The target is a peptidase inhibitor I78 family protein from unclassified Alphaproteobacteria.

Target sequence: MAGSDMPESSMPGSDVDESDMSMGEEAAADEAAAGCQAAADALGVWIGKSYEEAKGDIEAGEGVAMIRVIRPDQAVTQDFRPDRLNVELDAEDNVTRIYCG

Starting antibody Fv, each chain numbered sequentially: VH: EVQLLESGGGLEQPGGSLRLSCVVSGFTVSELNFNWVRQAPGKGLEWVAIIIYEEGRKYHADSVKGRFTISRDDSKNTLFLQMNNLRAEDTAVYYCTTKVRYRGEPEISFWGQGTLVTVSS VL: DIVMTQSPLSLPVSPGEPASISCRSTQSLLYGGQNYLDWYLQKPGQSPQLLIYLASKRASGVPDRFSGSGSGTYFTLKISRVEAEDFGVYYCVQAFHDPTTFGQGTKLEIK

Predicted complex (target, then binder):
């Protein structure tokens, strides 16, 4: 039903009895989420403004692997994507919400 | 109206090939993730493959990797599963499915009716 | 791969009685305050249908007698009063870790 697009990461066993693939995966997801969240925070100045005006800044945002623009009647897949920036628009194509997921 | 319609199942010999189709109505196939999920007779559900809408990235279960390929044809709004080198353990009902959310509403899943693949000598 | 283990595998129940099904994963499904665990119901002769997503949210059209709970690695689906239409096989599913994996299924059947 849903897929995961999270990059698989592996950490070489270094010296301790911890580390497994789940530790590496969580760390990579946290880093990706932090990068996206920083971009979302910086782009918050565009909330309430036209997407056409904001598009250049949104597409140039660092730390964002992908962008999904969501219009009011659009069905979207609800998969886990911590590095995806979501830009919700209203019916006049003004930005109403920017978030990661 | 959203509809997923599978076809292409049938009887095949081990080592043979089949191509399953899933015609999608009500959604644009390139805008959502789609999965193939199978169910052997009397058994549970097993994920087979996904195509991710972004760039059409594809992932396959280890049990089918190298033998099955998920794909889509955007001009026909159709999802495919090419099944090569079939084995008896591939005998199952195959479903195409997607899970979506509209803004402000709960999630909902859509499934086709399934198409039966039987592999026997 | 993440193993999803359901209990019980068969649950006989009379209509009107409550039912409870558990699901355990070998790795945590908790991220960012959300638990990425779904429940599906497959009624006899039908395709599966989404029942609960994000561990506790009811999918579209699902009556409120169904509730989901749990966090991390242990999850529960409860039916407060089983109706005739509730019989079938229930699956927990995770797609948070690659690859997507299903529990073995719990058959809810008439006692």
């Amino acid at each position: 039903m849903a897929g995961s697009d999270m990059p698989e990461s592996s950490m070489p066993g270094s010296d301790v009895d911890e580390s497994d693939m789940s530790m590496g995966e969580e760390a990579a997801a946290d880093e990706a989420a932090a990068g996206c969240q920083a971009a979302a925070d910086a782009l918050g100045v565009w909330i309430g403004k036209s997407y056409e005006e904001a598009k250049g800044d949104i597409e140039a945002g660092e730390g964002v692997a992908m962008i999904r623009v969501i219009r009011p009647d659009q069905a979207v897949t609800q998969d886990f994507r911590p590095d995806r920036l979501n830009v919700e628009l209203d019916a006049e194509d003004n930005v109403t919400r920017i978030y990661c997921g | 109206e959203v509809q997923l319609l599978e076809s292409g199942g049938g009887l095949e010999q081990p080592g043979g090939s089949l191509r399953l189709s899933c015609v999608v109505s009500g959604f644009t196939v390139s805008e959502l993730n789609f999965n193939w999920v199978r169910q052997a007779p009397g058994k549970g559900l097993e994920w087979v493959a996904i195509i991710i809408y972004e760039e059409g990235r594809k992932y396959h279960a280890d049990s089918v990797k190298g033998r099955f390929t998920i794909s889509r044809d955007d001009s026909k709004n159709t999802l495919f599963l090419q099944m090569n080198n079939l084995r008896a353990e591939d005998t199952a009902v195959y479903y195409c499915t997607t899970k979506v959310r509209y803004r402000g509403e709960p999630e909902i899943s859509f499934w086709g009716q399934g198409t039966l693949v039987t592999v026997s000598s | 791969d993440i193993v999803m283990t359901q209990s019980p595998l068969s649950l006989p129940v009379s209509p009107g009685e409550p039912a409870s099904i558990s699901c355990r994963s070998t790795q945590s499904l908790l991220y960012g305050g959300q638990n990425y665990l779904d429940w599906y119901l497959q009624k006899p002769g039908q395709s599966p249908q989404l029942l609960i997503y994000l561990a506790s949210k009811r999918a579209s059209g699902v009556p409120d007698r169904f509730s989901g709970s749990g966090s991390g690695t242990y999850f529960t689906l409860k039916i407060s009063r089983v109706e005739a239409e509730d019989f079938g096989v229930y699956y927990c599913v995770q797609a948070f870790h690659d690859p997507t994996t299903f529990g073995q299924g719990t058959k809810l059947e008439i006692k």

All structures and binding effects here are computed rather than measured, and may be mistaken.

Problem: The first step makes heavy-chain E55->G and light-chain A95->F. Neither original residue keeps contact with the target. How does the design fare?

Solution: Computed binding goes up, making this the best design so far. Heavy-chain G55 stays off the target, while light-chain F95 rests against target D79. The antibody resettles, and heavy-chain K99 gains a backbone hydrogen bond with target Q78. The ring may fill a gap, though neither change is tested alone.

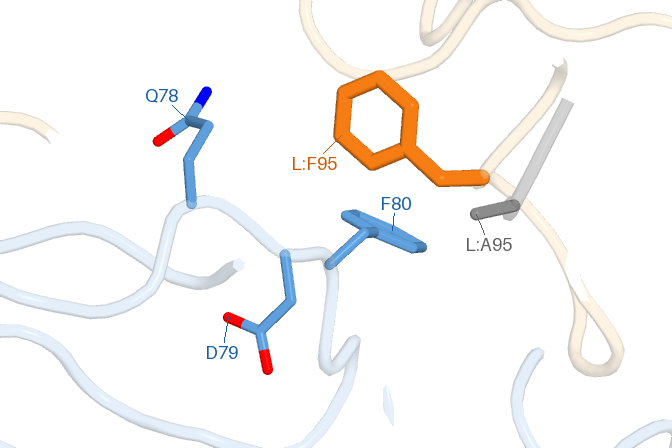
Light-chain A95->F by target Q78, D79 and F80, designs overlaid, with the old side chain gray, the new orange and the target blue. In every panel, a dashed line is a polar contact in that particular model; the description keeps to bonds found in a majority of the models.

Problem: Light-chain Y31 and Y36 touch target F80, and the former also reaches target A33. What follows from light-chain Y31->L and Y36->N, plus heavy-chain K58->P outside the interface?

Solution: The calculation disfavors the set. Both light-chain positions lose their contacts and the antibody sits differently, suggesting that the rings help locate target F80.

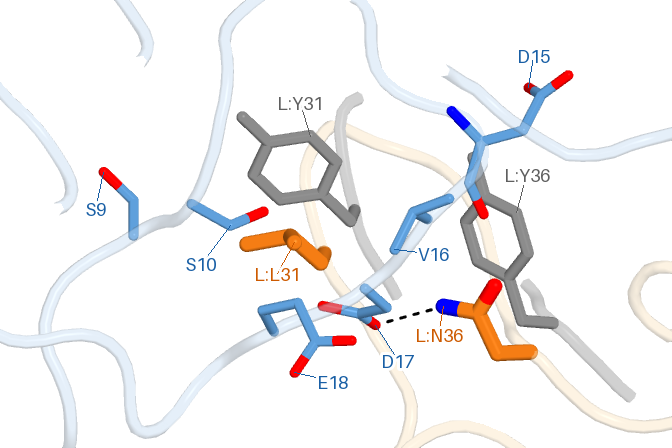
Light-chain Y31->L and Y36->N, overlaid near target S9, S10 and D15 to E18.

Problem: Heavy-chain Y53 hydrogen-bonds to target R84, while heavy-chain R57 now has no lasting partner. What do Y53->A and R57->V do?

Solution: The pair scores below the best design so far. Neither new residue engages the target, and heavy-chain K99 lets go of target Q78. The lost hydrogen bonds may explain the drop.

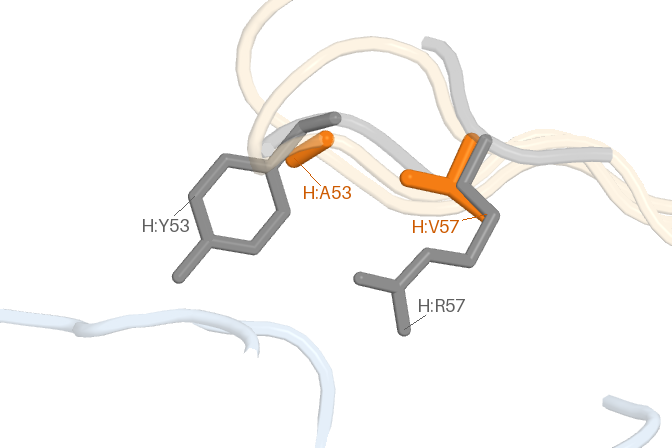
Heavy-chain Y53->A and R57->V, with the old binder laid over the new.

Problem: Heavy-chain G56 is clear of the target, and light-chain F96 lies against target F80. What about G56->R with F96->Y?

Solution: Computed binding is about level, so neither is kept. The tyrosine preserves the contact, and the arginine adds a salt bridge to target D15 and a backbone hydrogen bond to target V16. That stretch may be too flexible to reward extra contacts.

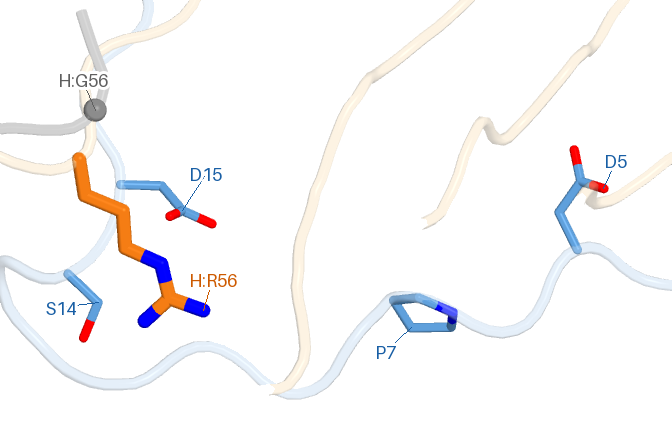
Heavy-chain G56->R with target D5, P7, S14 and D15.

Problem: Heavy-chain R101 touches target V76 and hydrogen-bonds to target Q78 and Y99, while heavy-chain Y59 has no partner. How do R101->G and Y59->S compare?

Solution: They score far below the best design so far. The serine bonds to the backbone of target S19, but the glycine retains only a backbone hydrogen bond with target V76. Position 101 probably needs a substantial side chain.

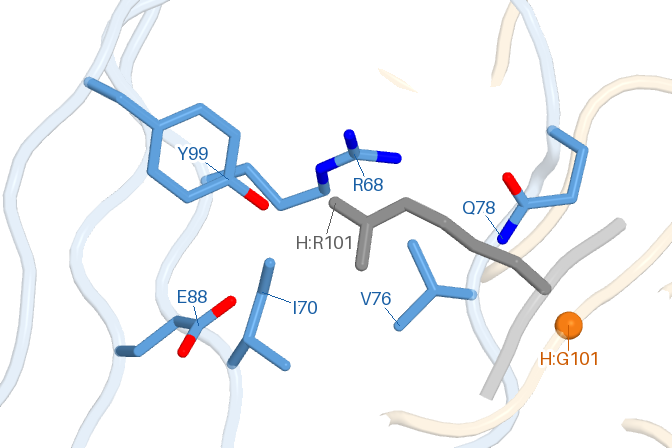
Heavy-chain R101->G among target R68, V76, Q78 and Y99.

Problem: This step combines heavy-chain Y53->F with light-chain Y31->N and Y36->F. The first tyrosine bonds to target R84, and the others meet target F80. What happens?

Solution: Computed binding goes down sharply. Both light-chain replacements still reach target F80, but heavy-chain F53 trades its hydrogen bond for contact with target R68. The tyrosine hydroxyls may matter, though the three effects cannot be separated.

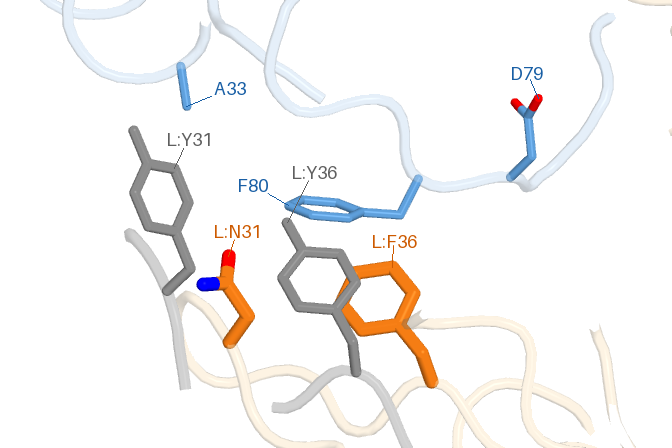
Light-chain Y31->N and Y36->F beside target A33, D79 and F80.

Problem: Heavy-chain K99 lies along target Q78, their backbones hydrogen-bonded, whereas heavy-chain K58 is unengaged. What comes of K58->S and K99->S?

Solution: The calculation strongly disfavors them. Heavy-chain S58 adds no contact, and S99 only grazes target T77 and Q78. The backbone bond disappears, so the lysine side chain may help position its loop.

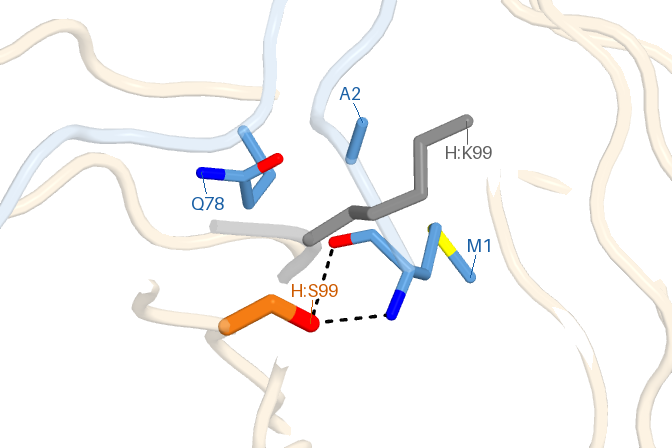
Heavy-chain K99->S with target M1, A2 and Q78.

Problem: Heavy-chain R103 forms a salt bridge with target E88, heavy-chain Y59 is free, and light-chain F96 meets target F80. What is the effect of R103->Q, Y59->I and F96->L?

Solution: The variant roughly ties with the best design so far and is set aside. The glutamine hydrogen-bonds to the backbone of target I70 and L89, the leucine still meets target F80, and the isoleucine stays free. The salt bridge appears replaceable.

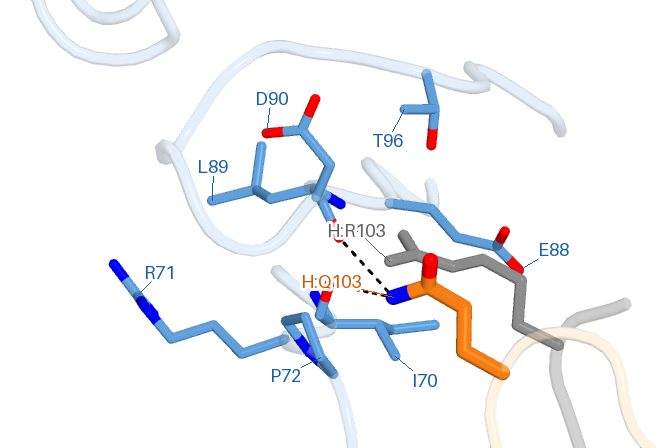
Heavy-chain R103->Q near target I70, E88 and L89.

Problem: Heavy-chain E54 touches target M66, light-chain F95 touches target D79, and light-chain D98 pairs with target R81. Where do E54->G, F95->G and D98->L lead?

Solution: Computed binding goes down a long way. Both glycines lose contact, and the leucine exchanges a salt bridge for contact with target M23. Any of these losses could contribute.

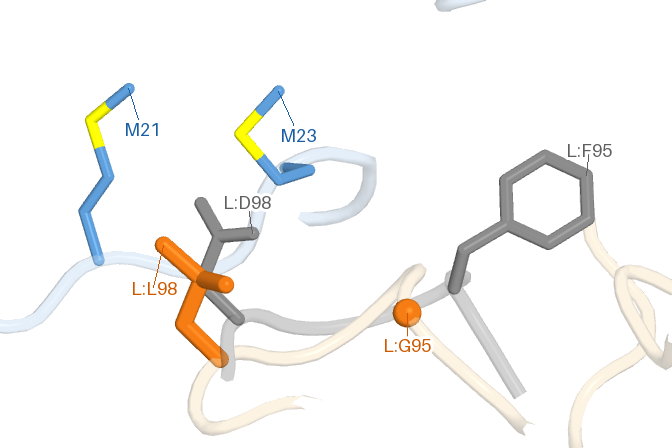
Light-chain F95->G and D98->L, overlaid near target M21 and M23.

Problem: Heavy-chain Y53 and light-chain D98 engage target R84 and R81, respectively. How does the calculation treat Y53->E with D98->L?

Solution: The pair is heavily disfavored. The glutamate forms a salt bridge with target R84, while the leucine has no partner. The new charge pair apparently cannot make up for losing the ring and the old salt bridge.

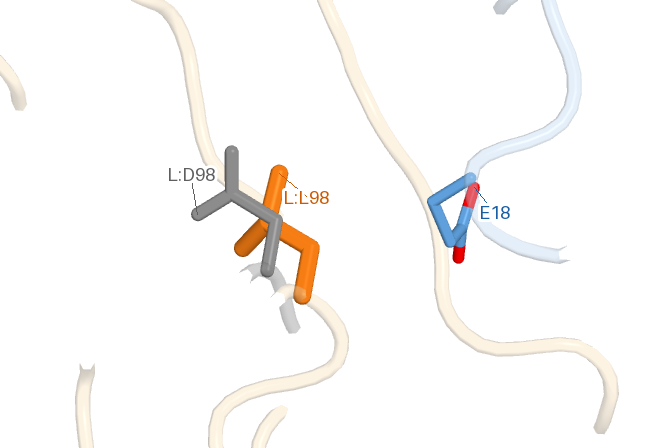
Light-chain D98->L, overlaid near target E18.

Problem: What if heavy-chain G56->L, at a position without contacts, accompanies light-chain Y36->R, which replaces a neighbor of target F80?

Solution: This scores far below the best design so far. The leucine finds no partner and the arginine still reaches target F80, but heavy-chain R101 and E107 lose hydrogen bonds to target Y99 and Q78. A flexible, charged side chain may seat the target less well than tyrosine.

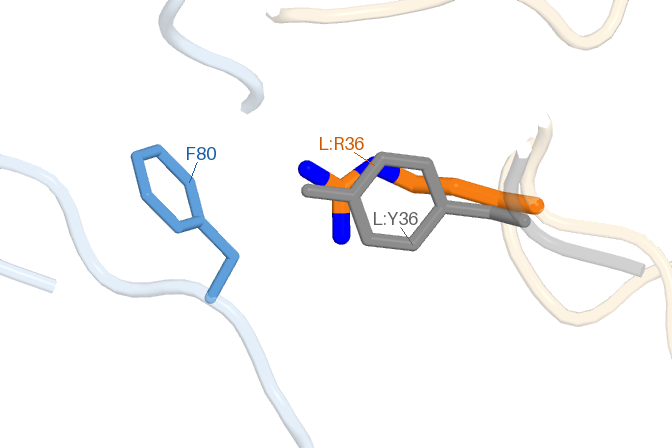
Light-chain Y36->R, overlaid beside target F80.

Problem: Light-chain F95 and D98 contact target D79 and R81, while heavy-chain R57 is unengaged. What results from F95->L, D98->W and R57->F?

Solution: Computed binding falls steeply. The leucine brushes target M6, the tryptophan meets target E8, and the phenylalanine meets target M11. These N-terminal contacts seem poor substitutes for those lost.

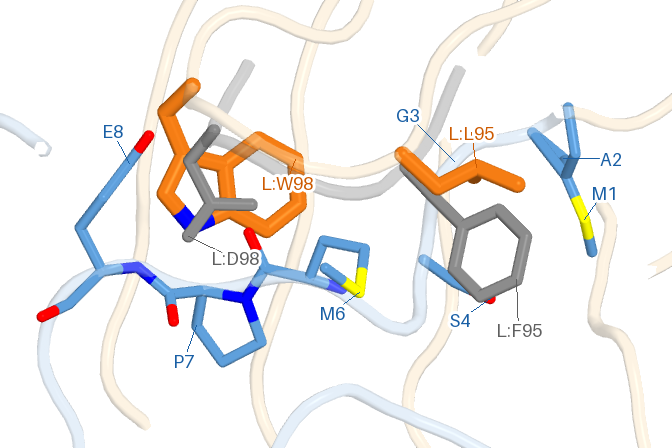
Light-chain F95->L and D98->W, overlaid near target M6, P7 and E8.

Problem: Heavy-chain L32 touches target V76, and heavy-chain R103 bonds to target E88 and the backbone of L89. How do L32->F and R103->L fare?

Solution: The calculation favors the pair, which gives a new best design so far. The phenylalanine covers target A75 and V76, and the leucine nestles against target I70, R71, P72 and E88. Heavy-chain R101 takes over the salt bridge. Broader nonpolar contact at either site plausibly helps.

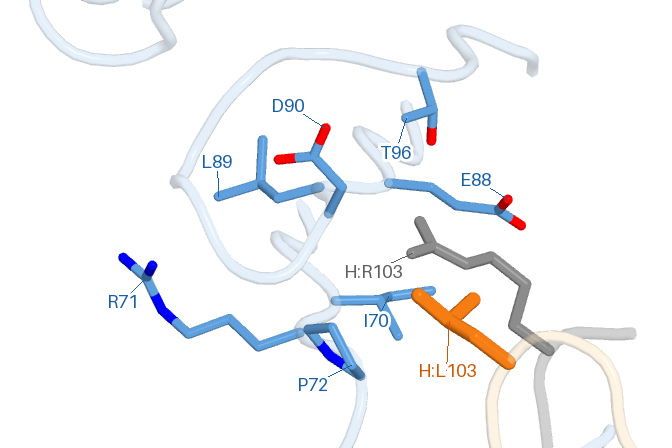
Heavy-chain R103->L among target I70, R71, P72 and E88.

Problem: Heavy-chain R101 now bonds to target V76, Q78, E88 and Y99, close to positively charged target R68. Heavy-chain I52 grazes target R81, and light-chain Y31 touches target F80. What do R101->Y, I52->T and Y31->H bring?

Solution: Computed binding goes up, and all three are carried forward. The new tyrosine keeps the backbone bond and lies along target V76, T77 and Q78. The histidine still meets target F80, and the threonine is free. Keeping bulk while removing repulsion from target R68 may outweigh the lost polar bonds, though the other changes could contribute.

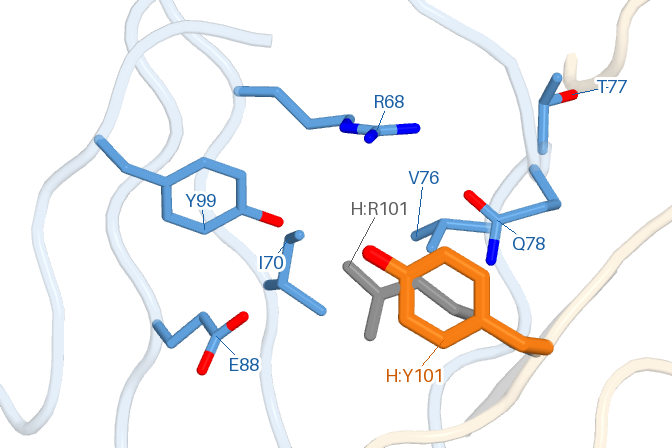
Heavy-chain R101->Y with target R68, V76, T77 and Q78.

Problem: Light-chain Y36 touches target F80, while light-chain D98 and heavy-chain I50 currently lack partners. What happens with Y36->I, D98->F and I50->Y?

Solution: The set scores far below the best design so far. The isoleucine still touches target F80, the phenylalanine and tyrosine only skim target S19 and D79, and light-chain F95 loses contact with target Q78. The contacts do not clearly explain so large a drop.

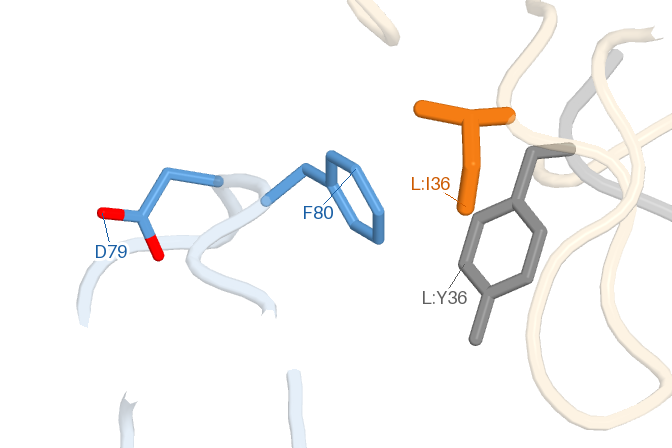
Light-chain Y36->I beside target D79 and F80.

The best design overall comes from step 14 and scores far above the start in predicted binding. It carries heavy-chain L32->F, I52->T, E55->G, R101->Y and R103->L, with light-chain Y31->H and A95->F.

Final sequence: VH: EVQLLESGGGLEQPGGSLRLSCVVSGFTVSEFNFNWVRQAPGKGLEWVAIITYEGGRKYHADSVKGRFTISRDDSKNTLFLQMNNLRAEDTAVYYCTTKVYYLGEPEISFWGQGTLVTVSS VL: DIVMTQSPLSLPVSPGEPASISCRSTQSLLHGGQNYLDWYLQKPGQSPQLLIYLASKRASGVPDRFSGSGSGTYFTLKISRVEAEDFGVYYCVQFFHDPTTFGQGTKLEIK

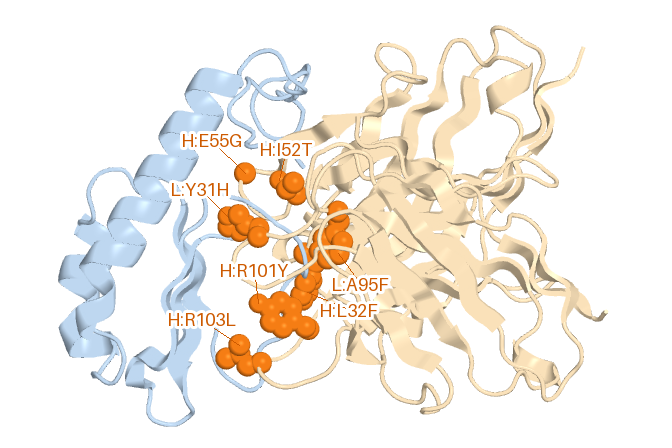
The final complex, with the target pale blue, the binder pale orange and the changed side chains as orange spheres.

The predictions favor a binder that grips the target loop from A75 to F80. Heavy-chain N33, K99 and Y101 supply backbone hydrogen bonds, while heavy-chain F27, F32, V100 and Y102 add aromatic and nonpolar surface. Heavy-chain 101 appears to need bulk, 103 suits leucine beside target I70 to P72, and 53 suits a tyrosine that bonds to target R84. On the light chain, the favored arrangement has phenylalanine at 95 against target Q78 and D79, with H31, Y36 and F96 around target F80. Light-chain 96 also seems to tolerate tyrosine or leucine.

Although the changes come in groups, every variant that replaces heavy-chain Y53 or light-chain Y36, F95 or D98 is disfavored. The predictions also argue against very small residues at heavy-chain 99 or 101, and show no net reward for added contacts with the target's N-terminal stretch.